# Nanobody variants against a PemK/MazF family toxin

The target is a type II toxin-antitoxin system PemK/MazF family toxin from Actinomycetota.

Target sequence, possibly one domain of the protein: MVGDERTANSRLAERGGWRLVARGEIWWSDDEVLGRRPVLVLSRDAVLPALQRPLVAPLTTRIRDLPTEVVVDVDDGLPQPCVVSLDNVQPLSIALLVERITALSPERMAAVCRALGVATSC

Starting nanobody, numbered sequentially along the chain: EVQLLESGGGEVQPGGSLRLSCAASGFTMSTNQLSWYRQAPGKQREWVSVITKKGTAYYAESVKGRFTISRDNAKNTLYLQMSSLRAEDTAVYYCAKGRDDEGGGFLPDEDYWGQGTLVTVKP

Computed backbone of the complex, before any changes:
């Protein structure tokens, strides 16, 4: 569909339901130590209902031009270019995912997978 | 203390050119990521361009091919060379810098802003 049509349901995702989170989505995280930070959900959908700490990759506007970084921008639903950092994949409590920002296209997720392969030497 | 001061704005005819400058102090230009933003009347501030620590440039689609970001390390100054200017480029232009931490800041990430310089492209 051309254009991003946001419905009330997509903006009102139920708080506290970890099954409301899907792989490829970017969410605001709310961590007291690190502050607000968008993260990309990496864990596969089949396990997300059961995982309390899915794997995520943080986003940063600090672009280091590394092969382990995937640039995402306004066409992906971000207000400016930033990178998904595959060198910093970590588990994060699903309770800290407070607001969905966007979902990446399959093409972007393929780039994410390639960058993760570089980060892990796979 | 980080300080940023923009200059070089003014009035220009459509199709014209301007070069904006951002004089920086309190940090080393060559090892930092810096961005240009703009804010047109009645609109939200929008990102225009960024030059990374390694010197790679990225541009908003609306300005790609017309604007060039660069820096002069000896003068500790960031530039935005604007060409083929259009009425929609009329805005206050800001340079900006985030914090130096290794984890990076996040959106909105910029902690240091200049006061802005006005660019007016006449109809």
């Amino acid at each position: 569909m051309v254009g991003d049509e946001r419905t009330a349901n997509s903006r009102l995702a139920e708080r506290g339901g970890w099954r409301l989170v899907a792989r490829g989505e970017i969410w605001w995280s709310d961590d007291e130590v690190l502050g607000r930070r968008p993260v990309l959900v990496l864990s596969r959908d089949a396990v997300l209902p059961a995982l309390q700490r899915p794997l995520v990759a943080p986003l940063t506007t600090r672009i280091r031009d590394l092969p382990t970084e995937v640039v995402v921008d306004v066409d992906d639903g971000l207000p400016q270019p930033c990178v998904v950092s595959l060198d910093n994949v970590q588990p994060l409590s699903i309770a800290l995912l407070v607001e969905r920002i966007t979902a990446l296209s399959p093409e972007r997720m393929a780039a994410v997978c390639r960058a993760l392969g570089v980060a892990t030497s796979c | 203390e980080v300080q940023l001061l923009e200059s070089g704005g003014g009035e220009v005819q459509p199709g014209g050119s301007l070069r904006l400058s951002c004089a920086a102090s309190g940090f080393t230009m060559s090892t930092n990521q810096l961005s240009w933003y703009r804010q047109a009347p009645g609109k939200q501030r929008e990102w225009v361009s960024v030059i990374t620590k390694k010197g790679t440039a990225y541009y908003a689609e609306s300005v790609k091919g017309r604007f060039t970001i660069s820096r002069d390390n000896a003068k500790n100054t960031l530039y935005l060379q604007m060409s083929s200017l259009r009425a929609e480029d009329t805005a206050v232009y800001y340079c900006a810098k985030g914090r130096d931490d290794e984890g990076g800041g996040f959106l909105p990430d910029e902690d240091y802003w200049g006061q802005g310089t006005l660019v007016t492209v006449k109809p």

All structures and binding effects here come from computed models of the complex, not from measurements.

## CDR2 and CDR3 along the target's Thr61–Asp65 loop

The first mutant is p.Tyr58Asn in the binder's CDR2, where the tyrosine rests against target Ile63 and Val71 and hydrogen-bonds to target Asp65. The predicted effect is strongly negative. The model cannot place this mutant reliably, so its contacts are unknown. A plausible reason is that a small amide cannot cover the hydrophobic patch as an aromatic ring does. The starting sequence remains the working design.

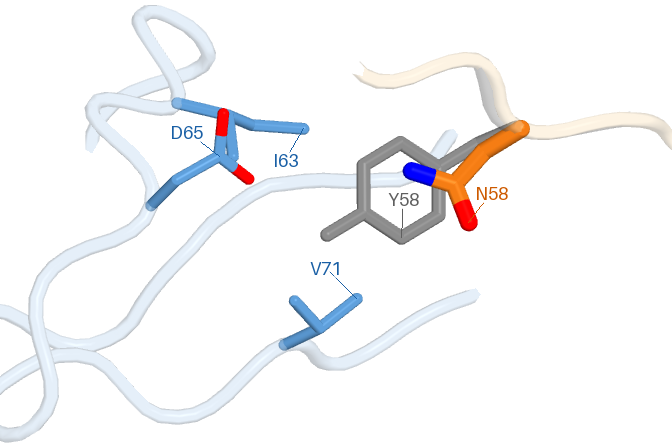
Replacement p.Tyr58Asn is overlaid on the earlier pose, with the old side chain gray, the new one orange, and target Ile63, Asp65 and Val71 blue. Here and below, any dashes link polar atoms that lie close in one sampled model; the description keeps to bonds found in a majority of the models.

In CDR3, p.Asp109Asn replaces an aspartate that lies against target Thr61 and hydrogen-bonds to it. This is predicted to be neutral and is not kept. Asn109 only grazes the threonine, and binder Thr52 stops packing against target Asp65, which suggests that neither original contact contributes much.

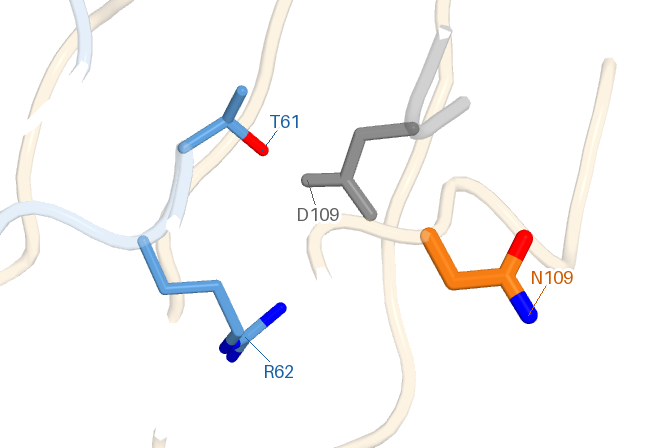
Replacement p.Asp109Asn is shown with target Thr61 and Arg62.

The next mutant combines p.Lys54Asn in CDR2 with p.Gly105Ser in CDR3. The lysine only brushes target Arg64, Asp65 and Leu66, and the glycine target Thr60, Thr61 and Arg62. Predicted binding is essentially unchanged, so neither is adopted. Asn54 stays peripheral, while the Ser105 backbone hydrogen-bonds to target Thr61. Binder Phe106 also meets that threonine, and the binder's Asp100 backbone bonds to target Arg62. The contacts do not explain why these additions bring no gain.

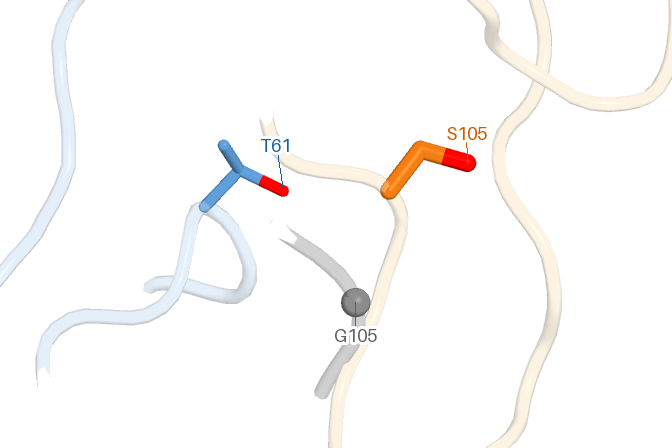
Replacement p.Gly105Ser is shown with target Thr61.

On its own, p.Lys54Met swaps the same lightly engaged lysine for an uncharged chain. The predicted effect is neutral, and lysine stays. Met54 settles against target Asp65, which loses its packing with binder Thr52 and its hydrogen bond with binder Tyr58. These changes may offset each other, or the tyrosine's hydroxyl may matter less than its ring.

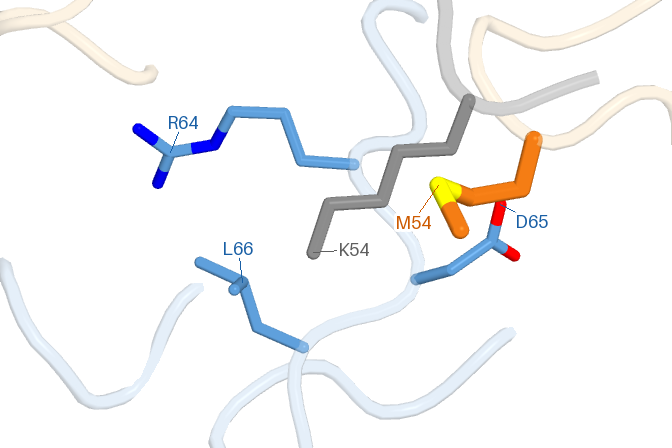
Replacement p.Lys54Met appears beside target Arg64, Asp65 and Leu66.

With p.Asp109Thr, the aspartate bonded to target Thr61 becomes a branched, uncharged residue. By the model, this mutant is about as likely to bind as the working design, which stands. As with asparagine, only a faint contact with the target threonine survives, and binder Thr52 no longer packs against target Asp65. The carboxylate seems dispensable.

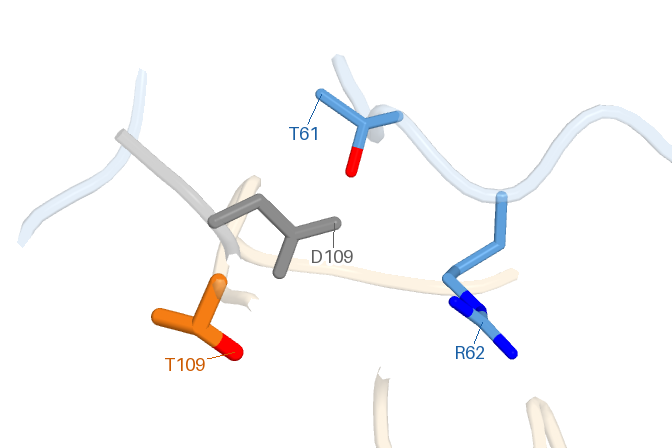
Replacement p.Asp109Thr is drawn with target Thr61 and Arg62.

Replacement p.Gly104Asp puts an acid in place of a CDR3 glycine that skims target Arg37, Thr60 and Arg62. There is no clear predicted gain or loss, and glycine is retained. Asp104 makes only a glancing contact with target Asn88. It forms no salt bridge with either arginine, which may be why the charge adds nothing.

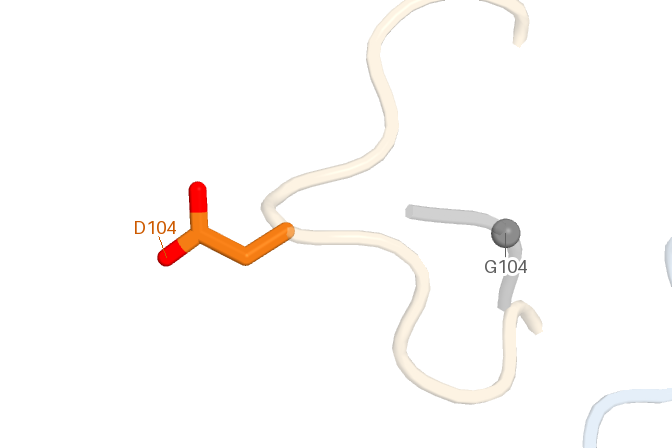
Replacement p.Gly104Asp is shown with the old binder overlaid on the new pose.

Near the end of CDR3, p.Asp111Tyr changes a residue with no stable target contact. It is predicted to be beneficial and joins the working design. Tyr111 hydrogen-bonds to target Thr61, and the pose shifts. That threonine also gains a bond from the binder's Gly105 backbone and packing from binder Phe106. Meanwhile, target Asp65 loses its hydrogen bonds to binder Thr52 and Tyr58, along with the Thr52 packing. The longer side chain probably helps seat CDR3, outweighing what CDR2 gives up.

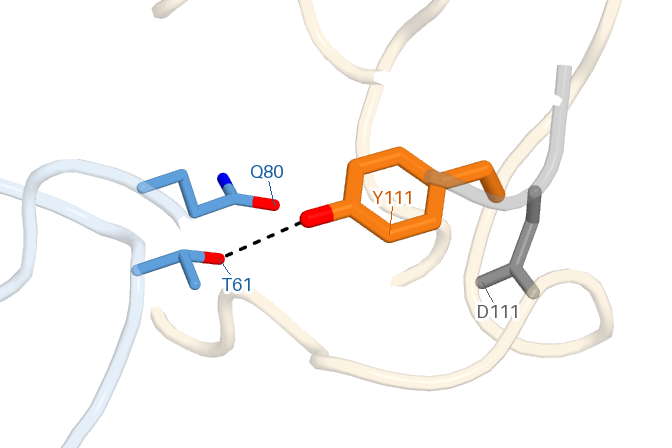
Replacement p.Asp111Tyr is shown with target Thr61 and Gln80.

Back in CDR2, p.Thr52Asn replaces a threonine that now leans on target Ile63. The mutant is a comparable predicted binder and is not carried forward. Asn52 hydrogen-bonds to the target's Ile63 backbone and to its Asp65, which also gains bonds from binder Thr56 and Tyr58. Binder Lys54 trades packing on that aspartate for a bond to the target's Arg64 backbone. These polar contacts may merely repay the cost of displacing water.

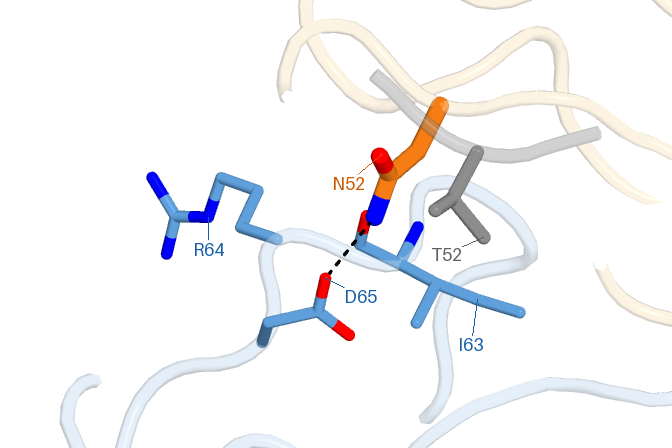
Replacement p.Thr52Asn appears with target Ile63, Arg64 and Asp65.

Another mutant pairs p.Asn32Tyr in CDR1 with p.Gly105His. Asn32 has no lasting target contact, while Gly105 bonds to target Thr61 through its backbone. The pair gives a predicted loss and is dropped. Tyr32 still finds no steady partner, and His105 keeps the backbone bond. Binder Thr52 and Thr56 gain bonds to target Asp65, and binder Phe106 reaches target Arg37, but binder Tyr58 comes off target Pro81. That lost packing may matter, though neither replacement can be blamed alone.

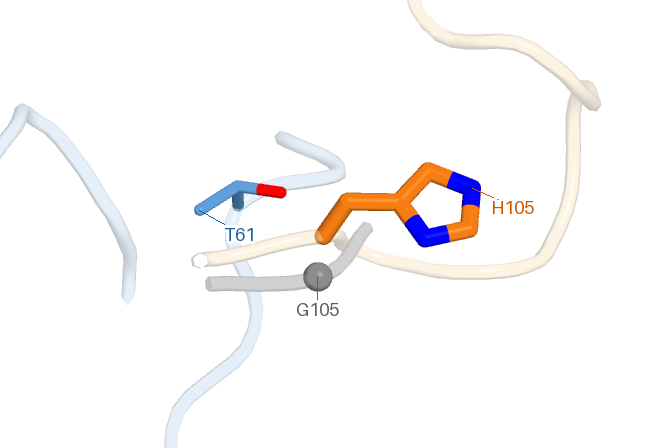
Replacement p.Gly105His is drawn beside target Thr61.

Replacement p.Tyr58Pro removes the aromatic ring that now spans target Ile63 and Pro81. It is predicted to be deleterious, so tyrosine stays. Pro58 holds on to the target proline but not the isoleucine, and binder Tyr111 loses its bond to target Thr61. Gains elsewhere, including a salt bridge from binder Asp100 to target Arg62, do not compensate. Together with the asparagine mutant, this suggests that the position needs a broad side chain covering target Ile63.

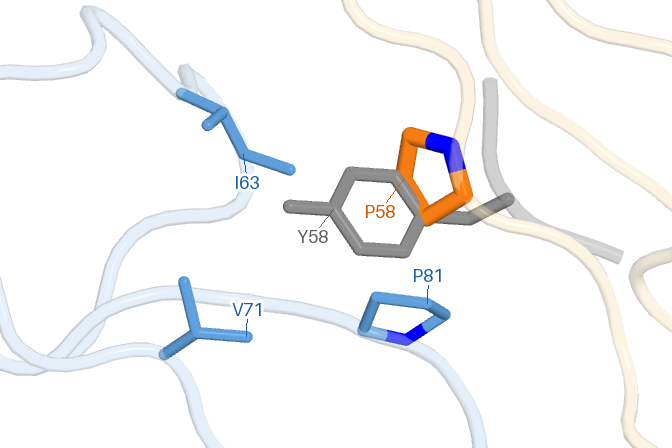
Replacement p.Tyr58Pro is shown with target Ile63, Val71 and Pro81.

## The CDR3 stretch near target Arg37 and Thr60

At the base of CDR3, p.Arg99Pro replaces an arginine with no consistent target contact. The predicted effect is positive, and Pro99 enters the working design. The proline itself hardly reaches target Arg62, but backbone hydrogen bonds appear further along the loop: binder Asp100 to target Arg62, binder Glu102 to target Arg37, and binder Gly104 to the main chain of target Thr61. Proline probably restrains the loop in a suitable shape. Removing a positive charge near an arginine-rich surface may also help.

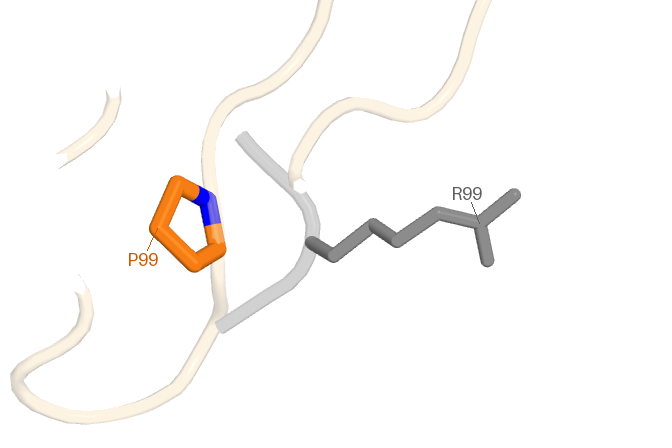
Replacement p.Arg99Pro is shown with no target residue near enough to draw.

Next, p.Gly104Leu alters the glycine whose backbone now bonds to target Thr60 and Thr61. This mutant is a poorer predicted binder and is set aside. Leu104 keeps only slight contact with target Thr61. Binder Tyr111 loses its bond to that residue, and binder Glu102 its backbone bond to target Arg37. Aspartate is tolerated here in the earlier, loosely engaged loop, so glycine may become important once the backbone sits close against the target.

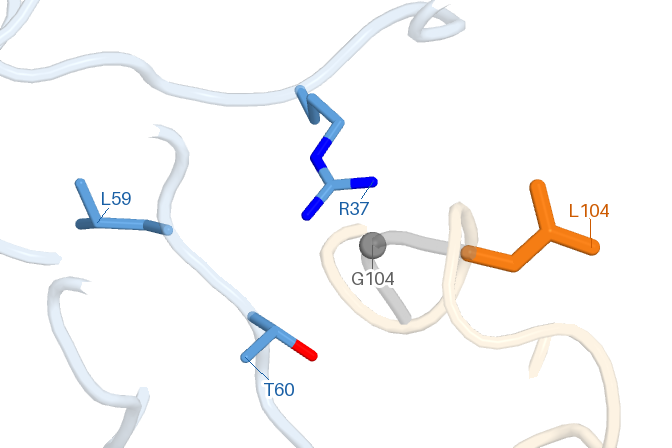
Replacement p.Gly104Leu appears with target Arg37, Leu59 and Thr60.

Replacements p.Glu102Gln and p.Gly103Ser come together. Binder Glu102 has a salt bridge with target Arg64 as well as its backbone bond to target Arg37, while Gly103 lightly touches target Arg37 and Thr60. The result is a predicted gain, and both are carried forward. Gln102 gives up the salt bridge but keeps the backbone bond, and the Ser103 backbone bonds to target Thr60. Binder Pro99 now nestles against target Thr61 and Arg62, although binder Asp100 loses its bond to that arginine. A closer loop fit is the likely reason, but the credit cannot be divided between the replacements.

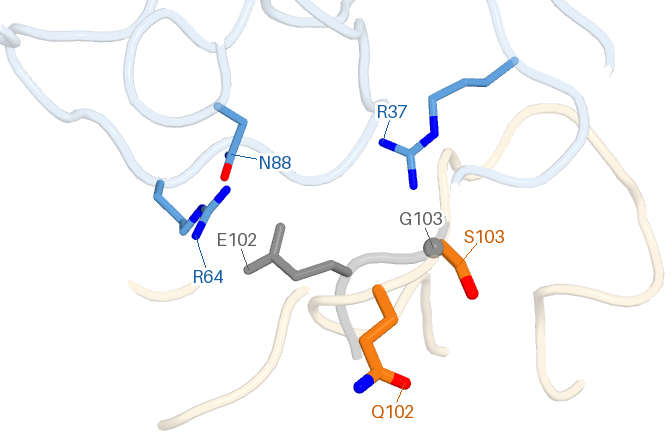
Replacements p.Glu102Gln and p.Gly103Ser are shown with target Arg37, Arg64 and Asn88.

## CDR1 and CDR3 around target Arg62

In CDR1, p.Gln33Leu replaces a glutamine that hydrogen-bonds to the backbone of target Thr61 and Ile63 and lies along target Arg62. By the model, the mutant is far less likely to bind, and glutamine is kept. Leu33 packs against target Arg62 and Ile63, but its side chain cannot hydrogen-bond. Binder Pro99 loses its packing too, and binder Asp101 its salt bridge with target Arg62. The amide probably holds the target loop in register for these neighbors.

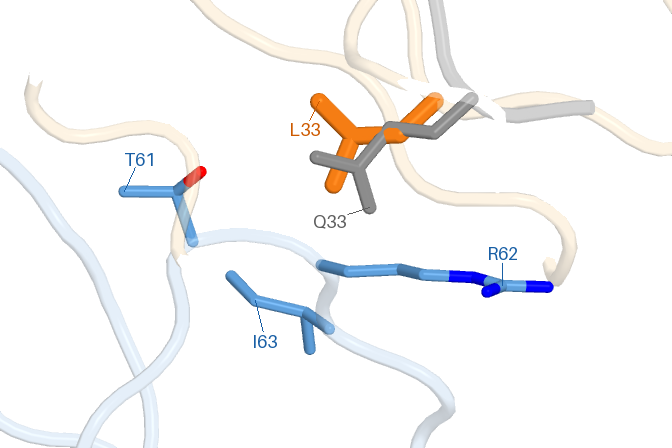
Replacement p.Gln33Leu is drawn with target Thr61, Arg62 and Ile63.

Replacement p.Asp101Phe exchanges the CDR3 aspartate paired with target Arg62 for an aromatic residue. The predicted loss is large, so the working design is unchanged. Phe101 scarcely contacts the arginine, and the binder's Pro99 packing and Gln102 backbone bond disappear. New contacts, such as those between binder Ser103 and target Arg37, do not make up the difference. The charge pair likely anchors this part of CDR3, though the ring's bulk may also disturb the loop.

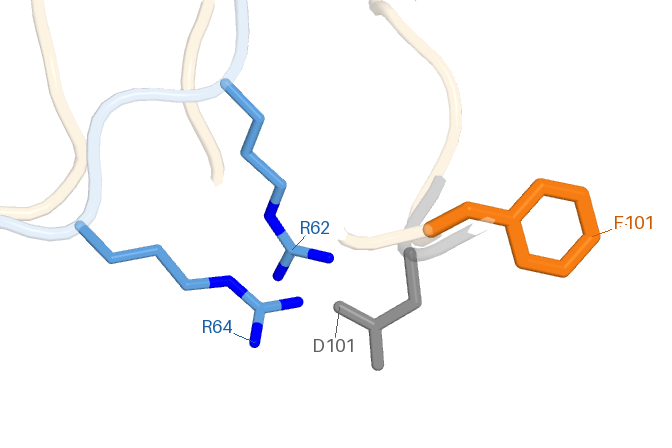
Replacement p.Asp101Phe is shown with target Arg62 and Arg64.

## The whole interface

The best design in the series carries p.Arg99Pro, p.Glu102Gln, p.Gly103Ser and p.Asp111Tyr. It is a far better predicted binder than the start, with a confidently modelled interface.

Its sequence is: EVQLLESGGGEVQPGGSLRLSCAASGFTMSTNQLSWYRQAPGKQREWVSVITKKGTAYYAESVKGRFTISRDNAKNTLYLQMSSLRAEDTAVYYCAKGPDDQSGGFLPDEYYWGQGTLVTVKP

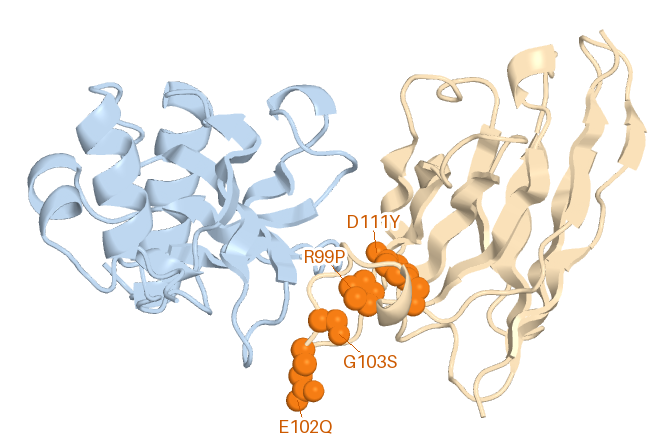
The whole complex shows the target in pale blue and the binder in pale orange, with side chains that differ from the start as orange spheres.

The predictions favor a binder that grips the target from Thr60 to Ile63. On the binder, that means an amide at Gln33 to bond with the target backbone, an acid at Asp101 for target Arg62, and a long hydrogen-bonding side chain at Tyr111 for target Thr61. They also favor a CDR3 with proline at 99 and small residues at 103–105, letting the backbone from Gln102 to Gly105 engage target Arg37, Thr60 and Thr61.

Aromatic binder residues supply much of the modelled packing. Tyr58 covers target Ile63 and Pro81, and Phe106 sits among target Trp28, Pro38, Leu59, Thr60, Thr61 and Cys82. In the framework, Trp47 rests on target Gln80 and Pro81, while Tyr37 bonds to that glutamine. Of these, only Tyr58 is tested by replacement.

The models give little reward for extra hydrogen bonds around target Asp65, or for the replacements tried at binder positions 52, 54 and 109. They disfavor removing the ring at 58, putting hydrophobic residues in place of the polar ones at 33 and 101, and adding bulk at 104 once CDR3 lies against the target.